The starting design is a 94-residue minibinder that lays a helix and a short strand against its target, ribonuclease P protein component 1 from an unclassified Candidatus Bathyarchaeota archaeon.

Target sequence: MRCLNTVLQDILVGKKAVIVKSRNPSYLNLSGTIIDETKETIMIDDGVKRRMIIKRGTTFHITLHDGTVLEIDGNMLVGRPEDRIKRRLRRRW

Starting binder sequence: PSEDDEELERLLESEAEKLRRARRGGERLNPEDLLRIFLVIDQMMARNPELAGEVAELWWLAYEHMKKHDPGKPGIRPVKPSPKVKEIGKKEAQ

The predicted pose of the binder on its target:
Amino acid sequence: MRCLNTVLQDILVGKKAVIVKSRNPSYLNLSGTIIDETKETIMIDDGVKRRMIIKRGTTFHITLHDGTVLEIDGNMLVGRPEDRIKRRLRRRW
Amino acid sequence: PSEDDEELERLLESEAEKLRRARRGGERLNPEDLLRIFLVIDQMMARNPELAGEVAELWWLAYEHMKKHDPGKPGIRPVKPSPKVKEIGKKEAQ
Repeated sequence: MRCLNTVLQDILVGKKAVIVKSRNPSYLNLSGTIIDETKETIMIDDGVKRRMIIKRGTTFHITLHDGTVLEIDGNMLVGRPEDRIKRRLRRRW
Repeated sequence: PSEDDEELERLLESEAEKLRRARRGGERLNPEDLLRIFLVIDQMMARNPELAGEVAELWWLAYEHMKKHDPGKPGIRPVKPSPKVKEIGKKEAQ
């Protein structure tokens, strides 16, 4: 069964990200392409090396396909991509 | 159109209805729902660039809503609008 979850797993991968707020000052203004995502992290490749960035406590500027830039609180990005995109459905209750 | 594209369209329609209800009620849409709208549109356009015209008005409505109800708090907020979407929405979506 092929489903929407496969399409959504990489919804952020390939987008440009800039870190504008971080608990680690070394990451401020880090700019790169998102190359992977886990439940709690985003991996950014800045052209030199890959950096594993904790979503919580980090604020990103994400550039969308049409050039729009959104400021997104990394706490909103916590969780698997497909869970974030789909409406949470409760069964049994 | 593929099965995945049809599912993305259904998901977008569901999220768009949430935006329409919030706009009718004068209420701020949940920031997670706004994020979903932008991300689903972006995925649809990445898969089928020819859909840009079809989703542009919805994109503008979501962007306008985000700006009008910007809480200044954690969530999602605009930094830089697309020139094309800004031009279309200014004339047509109002």

All structures and binding effects described here are predicted by computation, and none is measured in a laboratory.

The binder's second helix sets L35, F38 and L39 against a hydrophobic surface made of target I11, L70, M76 and I85. On the same helix, R36 hydrogen bonds to the target backbone and D42 forms a salt bridge with target K15. Binder residues 75 to 80 pair backbone to backbone with the target strand running from V69 to D73, while the first helix rests near the target's N terminus. Each step mutates the parent sequence, meaning the best binder so far.

The first step changes L to E at position 8 and F to M at position 38, and predicted affinity decreases. In the parent, binder L8 touches target L4 and binder F38 covers target L70. The mutant cannot be placed reliably, so it is only an inference that a charge and a flexible chain suit these leucines less well. The parent sequence stays.

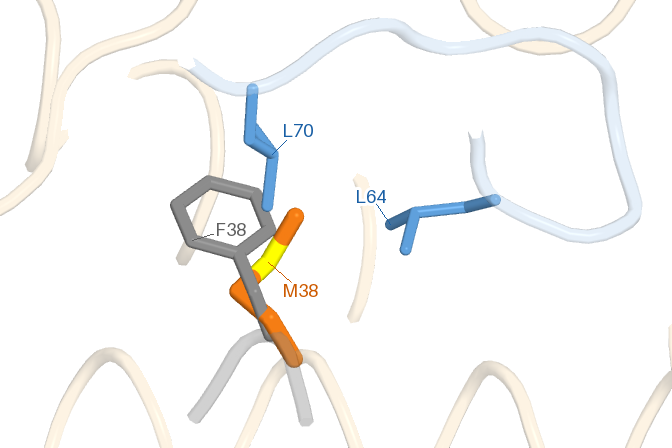
F to M at position 38 beside target L64 and L70, with the old side chain gray, the new one orange and target residues blue. In every panel, a dashed line is a polar contact in that particular model; the text goes by what most predictions agree on, which may be fewer bonds.

Next come D to E at position 4, E to R at position 32 and R to I at position 77. The design ranks far worse and is dropped. Its binding mode is uncertain, but isoleucine cannot keep the salt bridge from binder R77 to target E71. The helical mutations, near target V7 and M76, may also contribute.

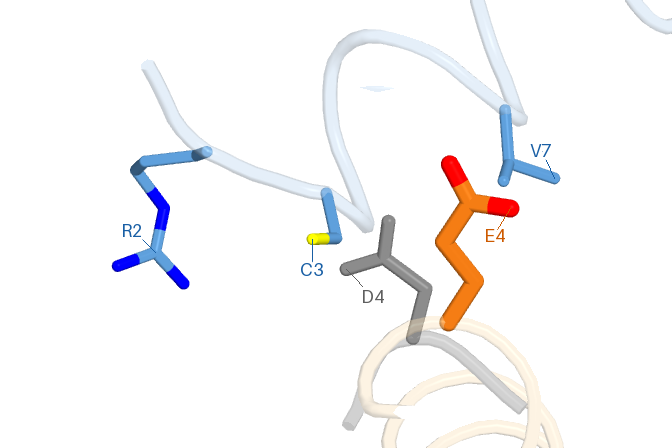
D to E at position 4, with target R2, C3 and V7.

Changing D to S at position 42 and Q to E at position 43 is expected to hurt. Serine hydrogen bonds to target D66 but gives up the salt bridge with target K15, and glutamate keeps target V7 while losing I11. The new bonds apparently do not repay these losses, and the parent is retained.

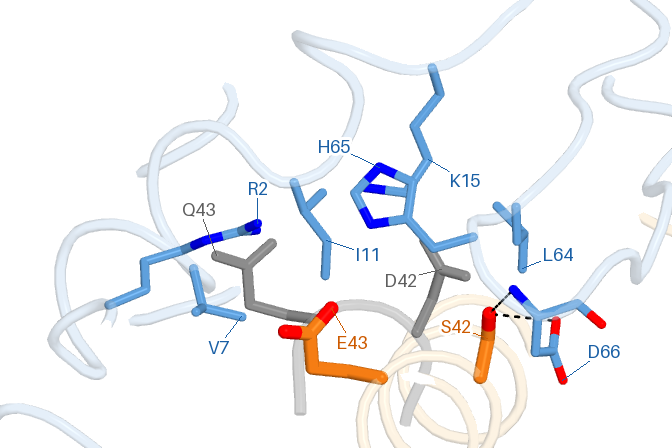
D to S at position 42 and Q to E at position 43, with target V7, I11, K15 and D66.

With V to W at position 40 and K to E at position 80, the design ranks worse. Binder V40 only grazes target I11 and I85, while binder K80 pairs with target V69. Tryptophan may be too bulky here, but there is no dependable model of the complex to confirm this. Neither mutation is kept.

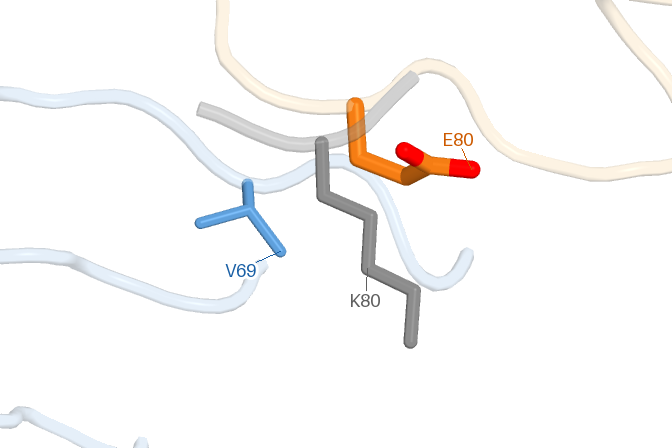
K to E at position 80, opposite target V69.

The next step combines E to V at position 7, L to K at position 8 and L to M at position 35. Predicted affinity decreases sharply, so the parent stands. The first two positions originally meet target L4, and the third meets target M76. A charge at position 8 is again a suspect, although the mutant's placement is too uncertain to assign blame.

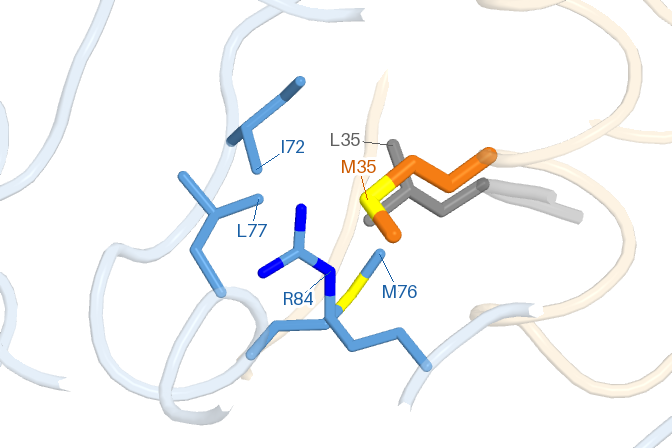
L to M at position 35, with target I72, M76, L77 and R84.

Mutating S to I at position 14 and P to D at position 31 increases predicted affinity. Binder D31, at the start of the second helix, rests against target M76, which proline scarcely reached, and binder D4 gains a hydrogen bond to the backbone of target L4. Position 14 has no consistent target contact before or after. Aspartate often stabilizes a helix's first turn, but either mutation could be responsible. Both enter the parent sequence.

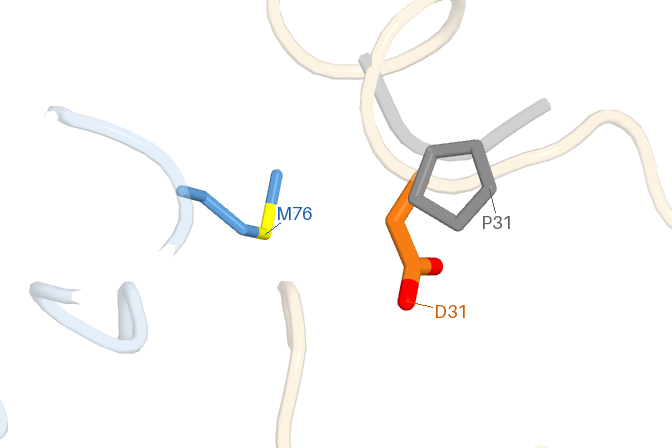
P to D at position 31, beside target M76.

A design with L to H at position 39 and Q to H at position 43 is expected to be a weaker binder. Binder L39 spans target I11 and I85, whereas histidine reaches only I11; position 43 still touches target V7. A polar ring probably fits this hydrophobic patch poorly, and the pair is discarded.

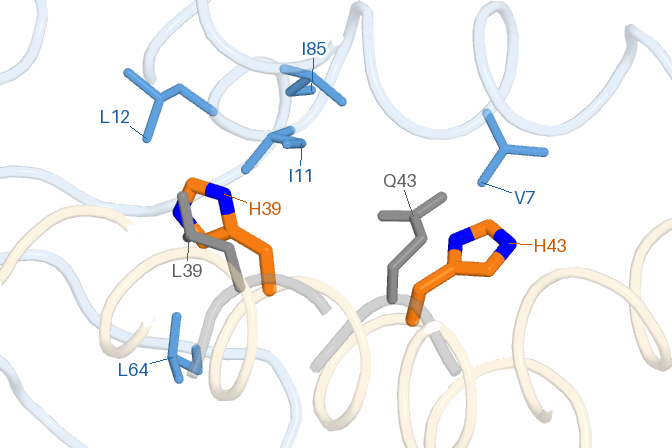
L to H at position 39 and Q to H at position 43, with target V7, I11, L12 and I85.

Changing N to H at position 30, D to N at position 31 and D to E at position 42 lowers predicted affinity. Binder E42 preserves the salt bridge with target K15, and binder N31 still meets target M76, so these contacts offer little explanation. Elsewhere, binder L35 loses target I72, perhaps reflecting a shifted helix. The parent is unchanged.

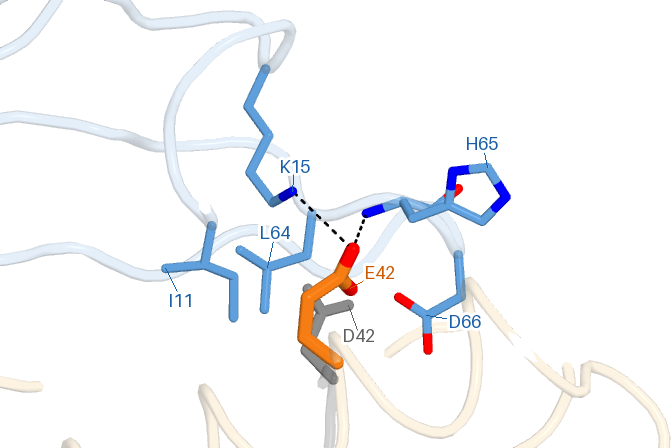
D to E at position 42, with target I11, K15, L64, H65 and D66.

The following step, V to I at position 40 with V to L at position 85, is expected to help. Each side chain grows by one carbon and turns a glancing contact into a steady one: binder I40 with target I85, and binder L85, in the fourth helix, with target D66. Filling small gaps plausibly explains the gain, and both mutations are carried forward.

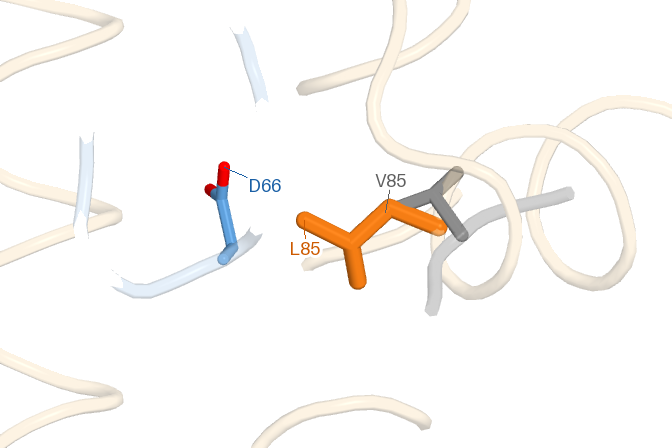
V to L at position 85, beside target D66.

After V to I at position 79 and L to Q at position 85, the design ranks worse. Binder I79 maintains strand pairing with target V69 but no longer touches target L70, and binder I76 loses that leucine too. Glutamine lets go of target D66. Either loss of packing could matter, and the parent remains.

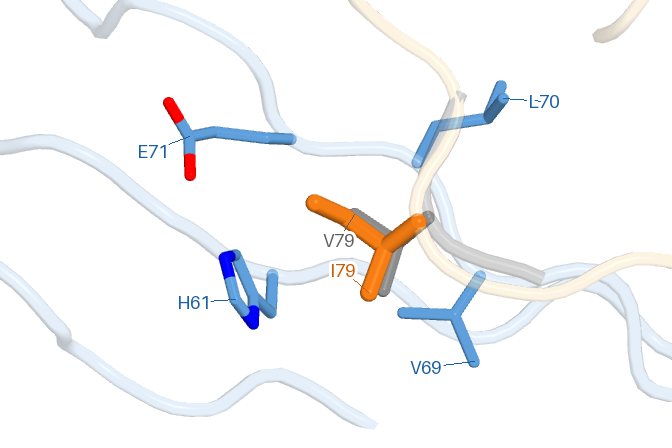
V to I at position 79, with target H61, V69, L70 and E71.

Mutating D to F at position 31 and I to A at position 40 is expected to hurt greatly. Phenylalanine reaches target I72, M76 and L77, but binder L35 loses target M76 and alanine falls short of target I85. The ring may displace existing packing, so added hydrophobic contact need not be a net gain. Both mutations are rejected.

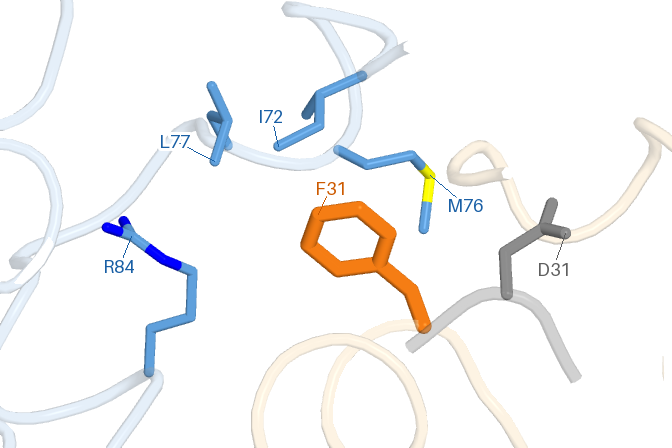
D to F at position 31, with target I72, M76, L77 and R84.

Next are N to M at position 30, R to Q at position 36 and D to A at position 42, and predicted affinity falls steeply. Glutamine lacks arginine's hydrogen bonds to the backbone of target R84 and I85. Alanine forfeits the salt bridge with target K15 and the bonds to the backbone of target H65 and D66, while methionine merely brushes target R84. Removing these polar anchors together is the likely cost, and the parent stays.

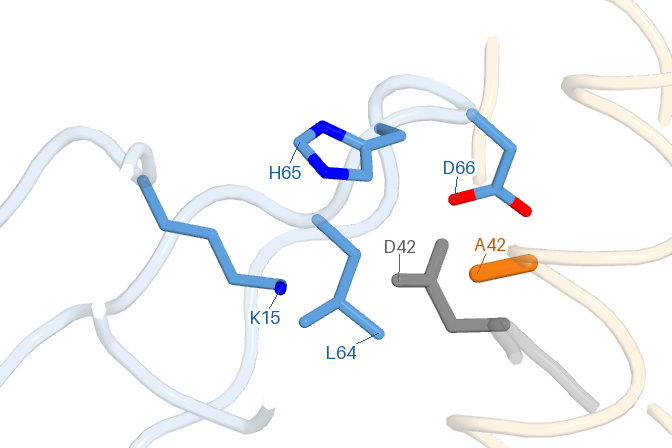
D to A at position 42, with target K15, L64, H65 and D66.

With Q to N at position 43, P to V at position 78 and S to G at position 82, the design ranks better. The shorter amide of binder N43 hydrogen bonds to the backbone of target I11. Glycine gives up serine's contacts with target D66 and bonds through its backbone to target T68. Valine, like proline, has little target contact, but generally suits a strand better. The contributions cannot be separated, and all three join the parent sequence.

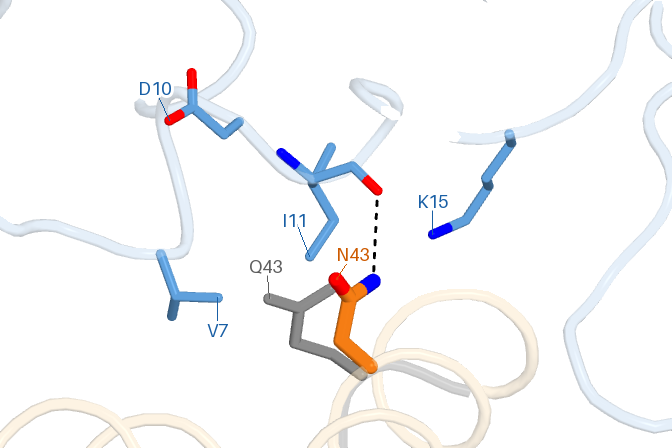
Q to N at position 43, with target V7, D10, I11 and K15.

Changing D to E at position 5, D to N at position 33 and G to R at position 75 decreases predicted affinity. Only position 75 steadily touches the target. Arginine keeps the backbone bond to target D73 and leans on target M76, which binder D31 now loses. Competition for that methionine is a possible cause, and the mutations are set aside.

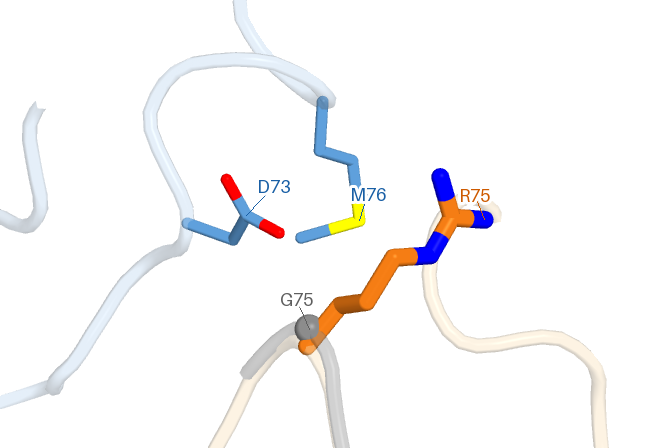
G to R at position 75, with target D73 and M76.

Combining E to I at position 7, D to S at position 42 and G to R at position 75 is expected to give a much weaker binder. Isoleucine trades target L8 for L4 and V7. Serine again sacrifices the salt bridge with target K15, and arginine again meets target M76 as binder D31 loses it. These recurring losses suggest a cause without isolating one. The parent is kept.

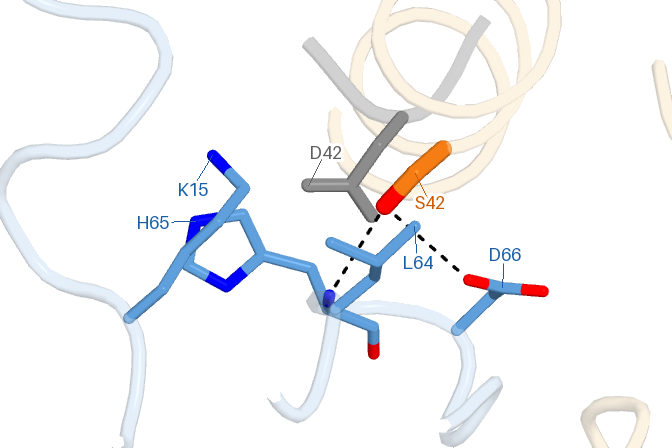
D to S at position 42, with target K15, L64, H65 and D66.

A design carrying E to I at position 7, E to G at position 32 and R to E at position 36 ranks worse and is not adopted. Isoleucine contacts target C3, L4 and V7. Binder E36 still touches target I85 but cannot donate arginine's hydrogen bond to the backbone of target R84, and glycine may loosen the second helix.

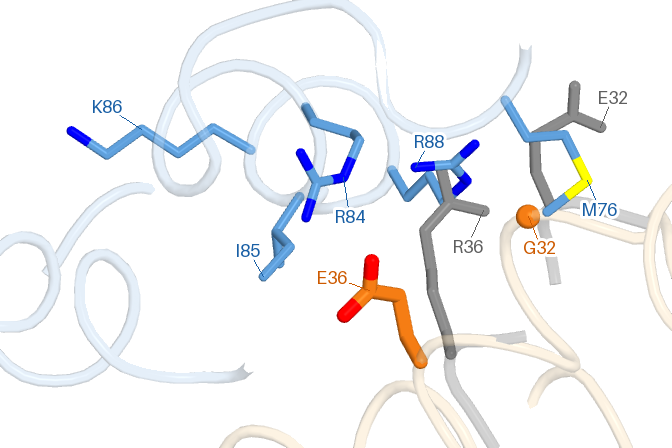
R to E at position 36 and E to G at position 32, with target M76, R84, I85 and R88.

The best design overall comes from the thirteenth step and carries I14, D31, I40, N43, V78, G82 and L85. It ranks far better than the starting design, and its interface is predicted with confidence.

Final binder sequence: PSEDDEELERLLEIEAEKLRRARRGGERLNDEDLLRIFLIIDNMMARNPELAGEVAELWWLAYEHMKKHDPGKPGIRVVKPGPKLKEIGKKEAQ

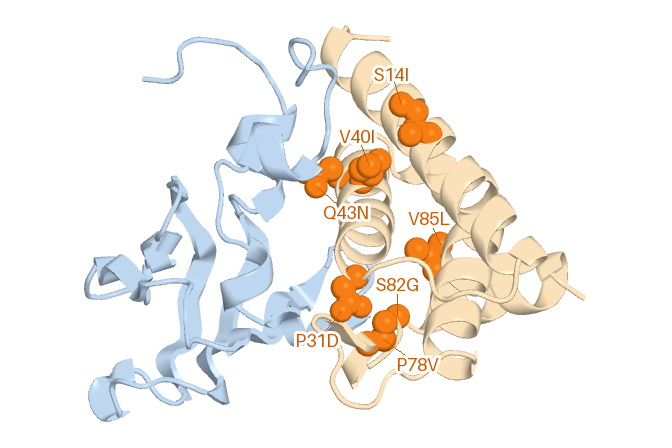
The final complex, with the target pale blue, the binder pale orange and side chains that differ from the start as orange spheres.

Against this target, the predictions favor a helix with a hydrophobic face flanked by polar anchors. Binder L35, F38 and L39 cover target I72, M76, L70, I11 and L12. Arginine at position 36 donates a hydrogen bond to the backbone of target R84, aspartate at 42 pairs with target K15, and asparagine at 43 reaches the backbone of target I11. Alongside, a binder strand pairs with target V69 to D73, with R77 facing target E71 and valines at 78 and 79. The favored binder also has aspartate at 31 and moderately sized aliphatic residues at 8, 40 and 85.

Because every step changes several residues, the warnings apply most firmly to the combinations tried. The predictions disfavor designs that replace binder D42, even with glutamate, or remove the arginine at 36 or 77. They also disfavor those with a charge at 8, a polar residue at 39 or 85, a bulky one at 31 or 75, or a very large or very small one at 40.